# Nanobody design against a bacterial CN hydrolase domain-containing protein

Target sequence: MKLAVCQYDIKWEDKEANKKRITELFEACPRKKEIDWLIFSEMTLSGFTMNTAAAELNDSDRQFFRDLAQRNNINISYGGVEDGFNNLISINRHGDRMNAYSKIHLYAFGGEDKEYKTGSKQEIFELEGLRVMPAVCFDLRFPYLFWKPAEKVDLYVVIAAWPMRRAEHWMTLLRARAVENQAYCVGVDRLGFEGRLEYSGNSMCFDPMGKVVLDAGTAEGLFVSEIEVAKETVAKTRERFPFLQERKNLDWQ

Starting nanobody, numbered sequentially along the chain: QVQLQESGGGLVQPGGSLRLSCAASGSTSKIYVMGWYRQDPGKGRELVALISYLGGTNYAGSVKGRFTISRDNAKNTVYLEMSSLKPEDTAVYYCNAETATYFWDDEDFWGQGTQVTVSS

Predicted complex (target, then binder):
Amino acid sequence: MKLAVCQYDIKWEDKEANKKRITELFEACPRKKEIDWLIFSEMTLSGFTMNTAAAELNDSDRQFFRDLAQRNNINISYGGVEDGFNNLISINRHGDRMNAYSKIHLYAFGGEDKEYKTGSKQEIFELEGLRVMPAVCFDLRFPYLFWKPAEKVDLYVVIAAWPMRRAEHWMTLLRARAVENQAYCVGVDRLGFEGRLEYSGNSMCFDPMGKVVLDAGTAEGLFVSEIEVAKETVAKTRERFPFLQERKNLDWQ
Amino acid sequence: QVQLQESGGGLVQPGGSLRLSCAASGSTSKIYVMGWYRQDPGKGRELVALISYLGGTNYAGSVKGRFTISRDNAKNTVYLEMSSLKPEDTAVYYCNAETATYFWDDEDFWGQGTQVTVSS
Repeated sequence: MKLAVCQYDIKWEDKEANKKRITELFEACPRKKEIDWLIFSEMTLSGFTMNTAAAELNDSDRQFFRDLAQRNNINISYGGVEDGFNNLISINRHGDRMNAYSKIHLYAFGGEDKEYKTGSKQEIFELEGLRVMPAVCFDLRFPYLFWKPAEKVDLYVVIAAWPMRRAEHWMTLLRARAVENQAYCVGVDRLGFEGRLEYSGNSMCFDPMGKVVLDAGTAEGLFVSEIEVAKETVAKTRERFPFLQERKNLDWQ
Repeated sequence: QVQLQESGGGLVQPGGSLRLSCAASGSTSKIYVMGWYRQDPGKGRELVALISYLGGTNYAGSVKGRFTISRDNAKNTVYLEMSSLKPEDTAVYYCNAETATYFWDDEDFWGQGTQVTVSS
């Protein structure tokens, strides 16, 4: 399965401009026909806003992503707000909903906990043979979410609006989640400058050994992985290095 | 610590131009945001323009199209090209810089200010 990430400069709360920009970037991608799974950043069409009315997905927004999936025969994962939840939504090549994950760890320093509802369920879904665990932004700072289900996961997908001043944390934590759980980890961030916050992208995918297999840097565009992500790579790594089976349940005082 | 040194202020006729510059020294980390604020007597400082490390810009509506902000990251220097100046642009202009700190406690640094006077 070849991954792609859409790393783009989200126009604040302007869904129509953002749909137009996504279409332009997709059409300009020379490798667009290689893509099996296209992944977008947190609150893809609005930016990470506390204006819930601007963030809430409507039927036209969902149809935009279904059309993109169907017309191009690709799976899509995108961000958006549904019924007050900050969601990561995944659809197959036919536009059918495969999963909707609601962010568990809301970003309280930005006021997210006052405006949005907290998710309560860790999710794992199957995408063309891969066992995928979704996470959103601040969830990445909480290793127990990734560690507990690790034996059942082939790939972690993390979508975010992660600021440039914390980009080292972003890249370090993505790699750590891949290495410590012996799975792929893909993170998708945005570009832009909102108020005083800059987003530098740094969308990346790491393999189960922590090697880089996709690196968007700070550039705007669609970025396609050079290799296919494969369940077999995960299984082989865990068979050769059965570290997950050495985990212990310690009593804490 | 970060120190900001401004230059380029002065007296100019309406319709004229000025170029402000501000050099930052003493920073051990990236200066993520640099910019300019201005202040009339008896009021708080108002935003004029901001520029991010990667070149994203924000302008106050009153100066958009007339002022241009830029920066040189190698020199940690921000510039404000001011054109079509109006008497309403008369103010003390302050350079501002922001660095990241631990636990989201960003530090703001301010210059001493430079006077811009637009007088007919």

All structures and changes in binding described here are computed by a model that assesses predicted interfaces, and none is measured.

## CDR2, CDR3 and the target surface around Met164

Step 1 introduces Tyr53Ser/Asp106Lys into the nanobody, and predicted affinity falls sharply. In the starting design, Tyr53 in CDR2 rests against the target's Met164 and makes a backbone hydrogen bond to its Glu198. Asp106 in CDR3 forms a salt bridge with target Arg165. Serine removes the ring, while lysine puts a positive charge beside an arginine. Either could be harmful, but the variant has no reliable pose to inspect. The starting design remains the parent sequence.

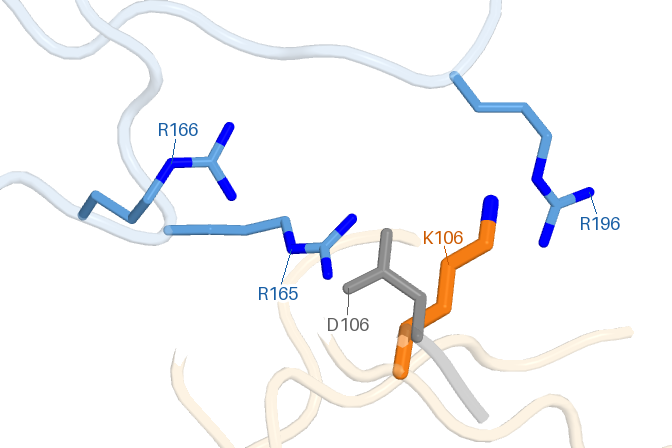
Asp106Lys near target Arg165, Arg166 and Arg196, with the old side chain gray, the new one orange and target residues blue. Here and below, any dashes link polar atoms that lie close in one sampled model; some don't hold up in repeat predictions, and the text doesn't count them.

Step 2 tries Thr101Glu/Trp104Tyr in CDR3. Predicted affinity falls, and the pair is dropped. Thr101 only grazes target Arg166, and glutamate finds no stable partner despite its complementary charge. Trp104 lies against that same arginine, whereas the smaller tyrosine hardly reaches it. The binder's Leu50 also loses its packing on target Arg196. Losing the broad indole surface is a plausible cause, though the mutations are not separated.

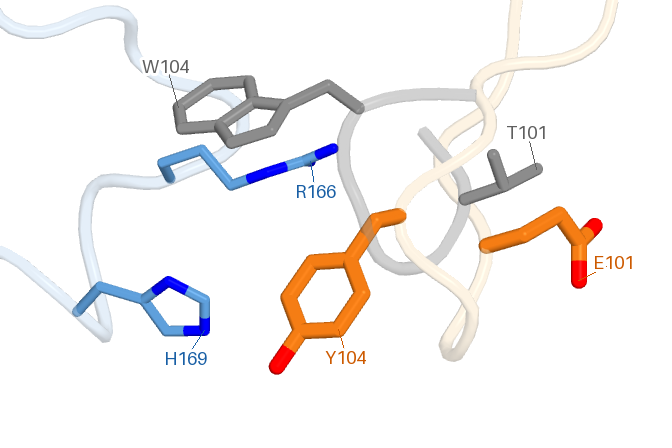
Thr101Glu/Trp104Tyr near target Arg166 and His169, with the old binder laid onto the new pose.

With Tyr53Arg/Gly56Val in step 3, predicted affinity falls steeply. Arginine replaces the ring on target Met164 with a flexible, charged chain. Gly56, at the fringe of target Phe193 and Glu198, becomes a branched residue that could crowd them or restrict the CDR2 backbone. The model cannot place this variant with confidence, so both ideas are guesses, and the parent sequence stays.

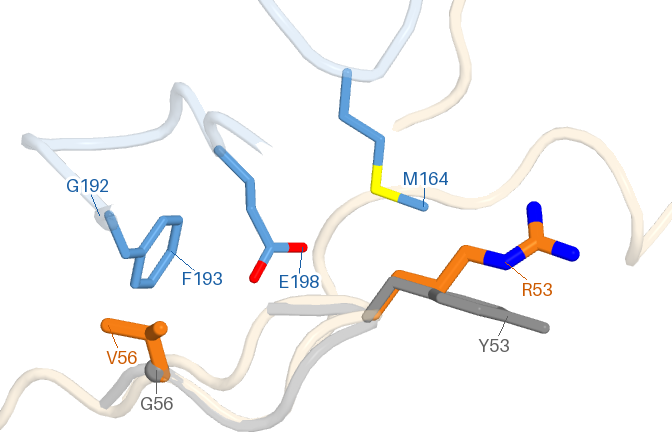
Tyr53Arg/Gly56Val near target Met164, Phe193 and Glu198, with the variant laid onto the earlier design's pose.

Step 4 makes Tyr53Phe alone, and the fall in predicted affinity is large. No dependable pose remains, although only a hydroxyl has been removed. Phenylalanine should still be able to pack on target Met164, and the hydrogen bond to Glu198 uses the backbone, so the contacts do not explain the loss. An aromatic ring is evidently not enough in this parent sequence, and Tyr53 is kept.

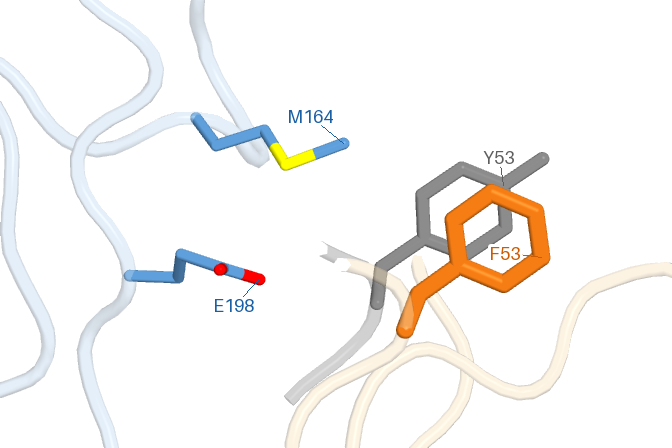
Tyr53Phe beside target Met164 and Glu198.

## The region around target Phe193 and Arg196

Step 5 combines Tyr53Phe/Glu98Asp, and predicted affinity falls far below that of the parent sequence. Glu98 in CDR3 forms salt bridges with target Arg165 and Arg196, and the shorter aspartate might struggle to reach both. However, Tyr53Phe already destabilizes the modelled pose by itself, so the lack of a clear pose here says little about aspartate. Neither mutation is retained.

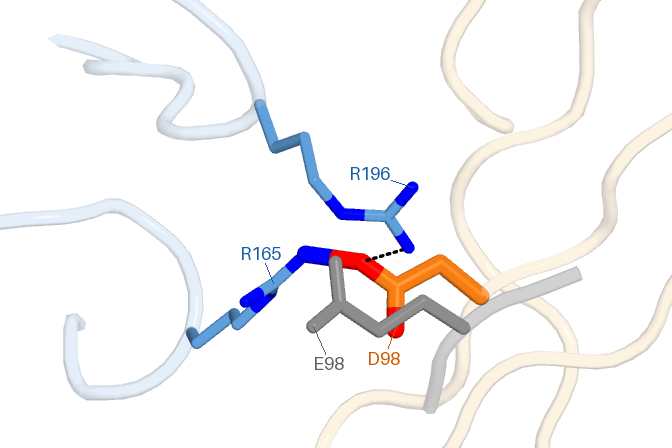
Glu98Asp with target Arg165 and Arg196.

In step 6, Val33Asn/Leu50Ile brings a heavy fall in predicted affinity. Val33 in CDR1 and Leu50 in CDR2 both pack against target Phe193 and Arg196. Nonpolar side chains suit a phenyl ring and the aliphatic stretch of an arginine. Asparagine makes this patch more polar, and isoleucine moves the branch closer to the backbone. Either may spoil the fit, but the variant's placement is too uncertain to tell, and it is discarded.

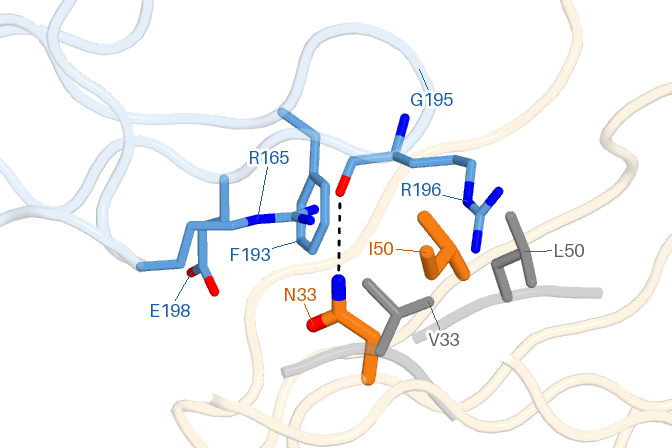
Val33Asn/Leu50Ile near target Phe193, Gly195 and Arg196.

Step 7 tests Leu50Phe/Glu98Gln. Again predicted affinity falls sharply, leaving the parent sequence unchanged. Phenylalanine needs more room than leucine against target Phe193 and Arg196, and glutamine lacks the charge behind Glu98's salt bridges. Crowding and lost charge pairing are both reasonable explanations, with no trustworthy pose to decide between them.

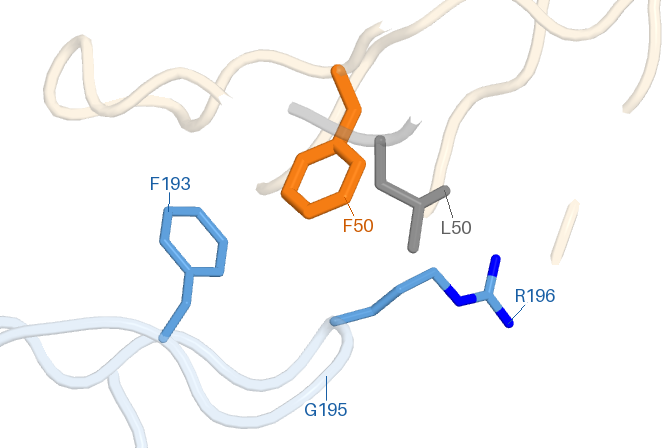
Leu50Phe near target Phe193, Gly195 and Arg196.

For Tyr53Thr/Gly56Ala in step 8, the model predicts a large fall in affinity. Threonine offers target Met164 much less surface than tyrosine does, and alanine adds a methyl group close to target Phe193 and Glu198. The variant settles into no convincing pose and is set aside. Gly56 has changed only alongside the sensitive Tyr53, so its own tolerance is unknown.

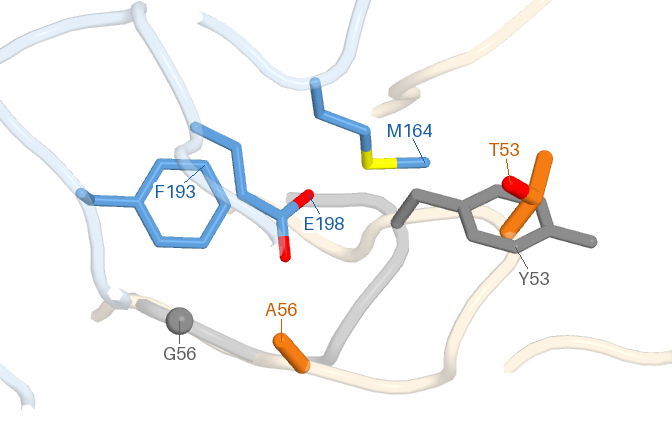
Tyr53Thr/Gly56Ala near target Met164, Phe193 and Glu198.

## CDR3 and the target's arginines

Step 9 makes Asp106Val, and predicted affinity rises. The salt bridge to target Arg165 disappears, and valine only brushes that residue. Meanwhile, the binder's Trp104 gains a hydrogen bond to target Tyr107. An exposed salt bridge can be worth little once both partners pay to shed water, and removing this one may let CDR3 settle more favorably. Since this is a single mutation, it earns the credit, and the variant becomes the parent sequence.

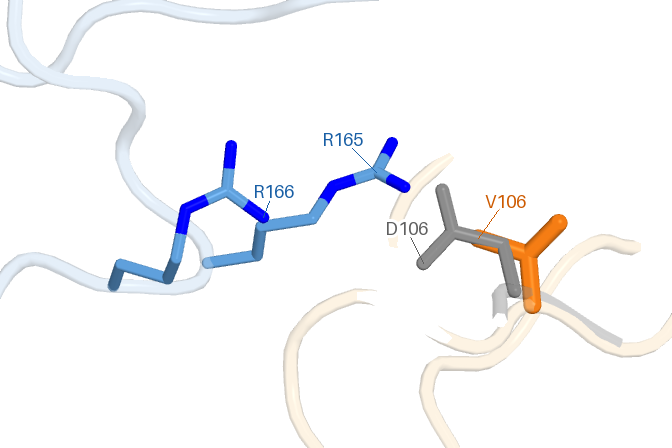
Asp106Val beside target Arg165 and Arg166.

Predicted affinity rises further in step 10 with Ser52Gly/Phe103Pro. In CDR2, Ser52 packs on target Phe193 and Glu198 and hydrogen bonds to the latter, while glycine keeps only a faint touch. In CDR3, Phe103 makes a backbone hydrogen bond to target Arg166 and packs on Arg166 and His169. Proline still packs on Arg166, but its backbone bonds to Arg165, and the binder's Val106 now packs on Arg165 too. Proline may hold the loop in a useful shape, although the gain cannot be assigned to either mutation. Both are carried forward.

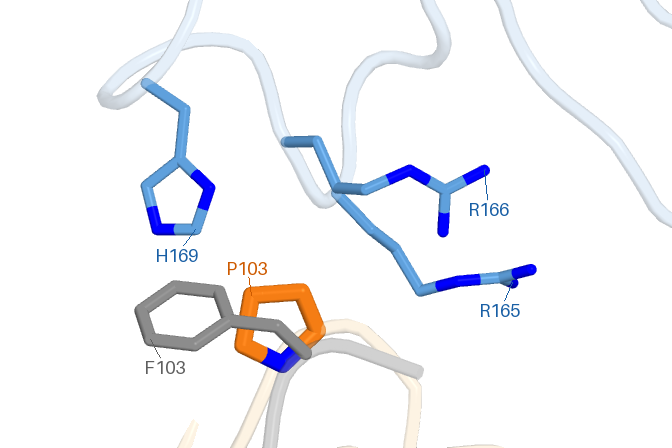
Phe103Pro near target Arg165, Arg166 and His169.

Step 11 adds Tyr102Thr/Asp108Glu, giving another rise in predicted affinity. Neither tyrosine nor threonine at binder position 102 has a lasting contact with the target. At position 108, glutamate preserves the salt bridge to target Arg196 with a longer reach. The new contacts appear elsewhere: the binder's Lys30 packs on target Met164, and Trp104 on target His169. This suggests a subtle reseating of the loops, which either mutation could cause. The pair joins the parent sequence.

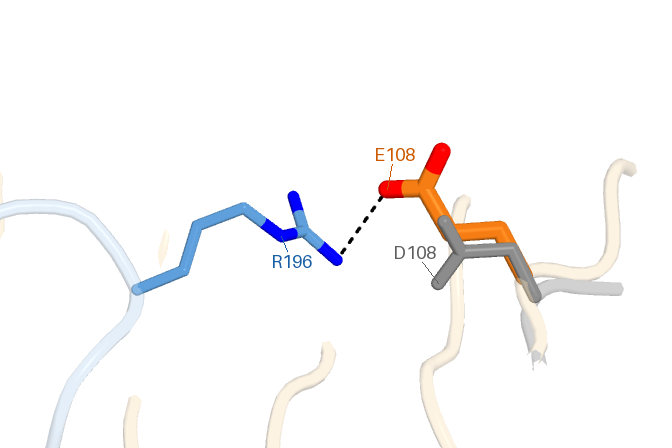
Asp108Glu with target Arg196.

## The CDR2 edge and the binder's aromatic contacts

Step 12 introduces Ile51Trp/Asn58Met in CDR2, and predicted affinity falls a long way. Tryptophan, like isoleucine, scarcely meets target Phe193, so its bulk adds little to the interface. Methionine keeps Asn58's packing on Phe193 but loses the hydrogen bond to the backbone of target Gly195. The binder's Glu108 gains packing on target Arg196, but Val33 loses it, and Lys30 leaves target Met164. The missing hydrogen bond, strain from tryptophan, or both could be responsible. The pair is rejected.

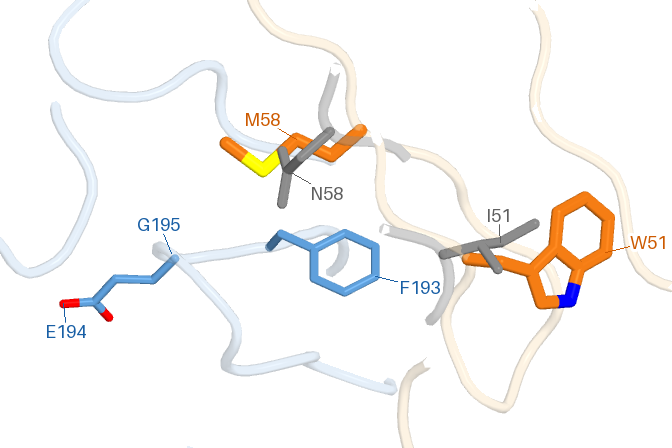
Ile51Trp/Asn58Met near target Phe193, Glu194 and Gly195.

Tyr53Gln, alone in step 13, makes predicted affinity fall. Glutamine retains both the packing on target Met164 and the backbone hydrogen bond to Glu198, but the binder's Lys30 loses contact with Met164. Tyrosine may help organize this patch in a way the substitutes do not. The loss is milder than with earlier Tyr53 mutations, but the parent sequence has changed, so glutamine cannot be ranked directly against them. Tyr53 stays.

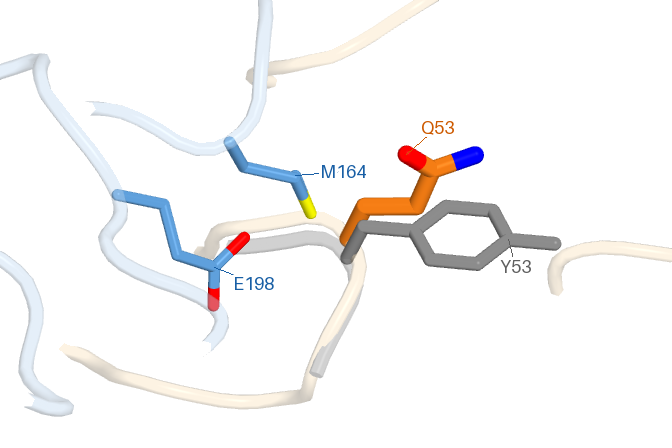
Tyr53Gln beside target Met164 and Glu198.

Step 14 tries Asn58His/Trp104Tyr. Predicted affinity falls, and neither is adopted. Histidine gives up the hydrogen bond to target Gly195 and makes only slight contact with Phe193. Trp104 in the parent sequence hydrogen bonds to target Tyr107 and packs on Arg141, Arg166 and His169. Tyrosine hydrogen bonds to Arg141 instead, and its packing shrinks to Arg166. As in step 2, the smaller ring appears to cover less of the target, though it is never tested alone.

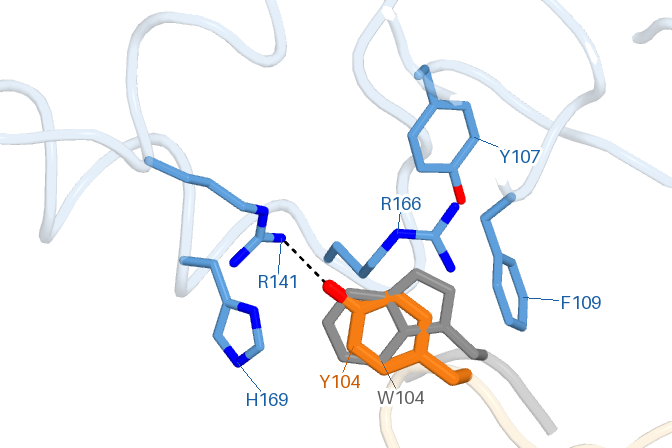
Trp104Tyr among target Tyr107, Phe109, Arg141, Arg166 and His169.

## The complete interface

The best design comes from step 11 and carries Ser52Gly/Tyr102Thr/Phe103Pro/Asp106Val/Asp108Glu. Its predicted affinity is far above that of the start, and its interface is modelled with confidence.

Final sequence: QVQLQESGGGLVQPGGSLRLSCAASGSTSKIYVMGWYRQDPGKGRELVALIGYLGGTNYAGSVKGRFTISRDNAKNTVYLEMSSLKPEDTAVYYCNAETATTPWDVEEFWGQGTQVTVSS

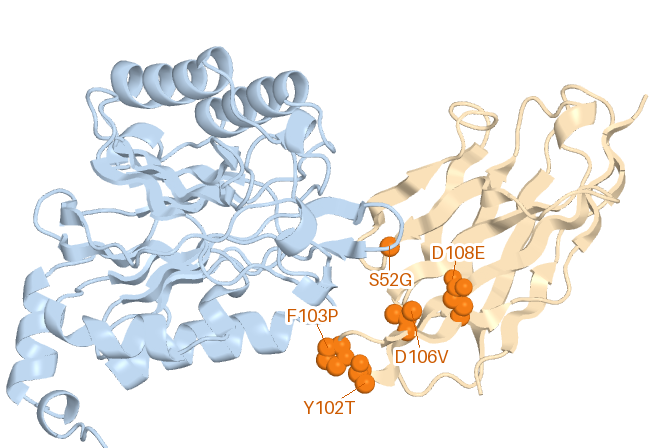
The final complex, with the target pale blue, the binder pale orange and side chains that differ from the start shown as orange spheres.

The predictions favor a binder that surrounds target Arg196 with acidic side chains at Glu98 and Glu108 and hydrogen bonding partners at Asn96 and framework Tyr37. Nonpolar Val33 and Leu50 cover that arginine and target Phe193, while the amide of Asn58 reaches the Gly195 backbone. Target Met164 is met by the binder's Lys30, Tyr32, Tyr53 and Leu54, with the last two also making backbone hydrogen bonds to target Glu198.

In CDR3, the predictions favor a large aromatic at Trp104, spanning target Tyr107, Arg141, Arg166 and His169, with Pro103 beside it. They prefer valine to aspartate at position 106, so target Arg165, already paired with Glu98, does not appear to need another acid.

The clearest thing to avoid is replacing Tyr53, even with phenylalanine. Paired mutations give less direct warnings against shrinking Trp104, removing the charge of Glu98, reshaping Val33 or Leu50, and giving up the Asn58 hydrogen bond.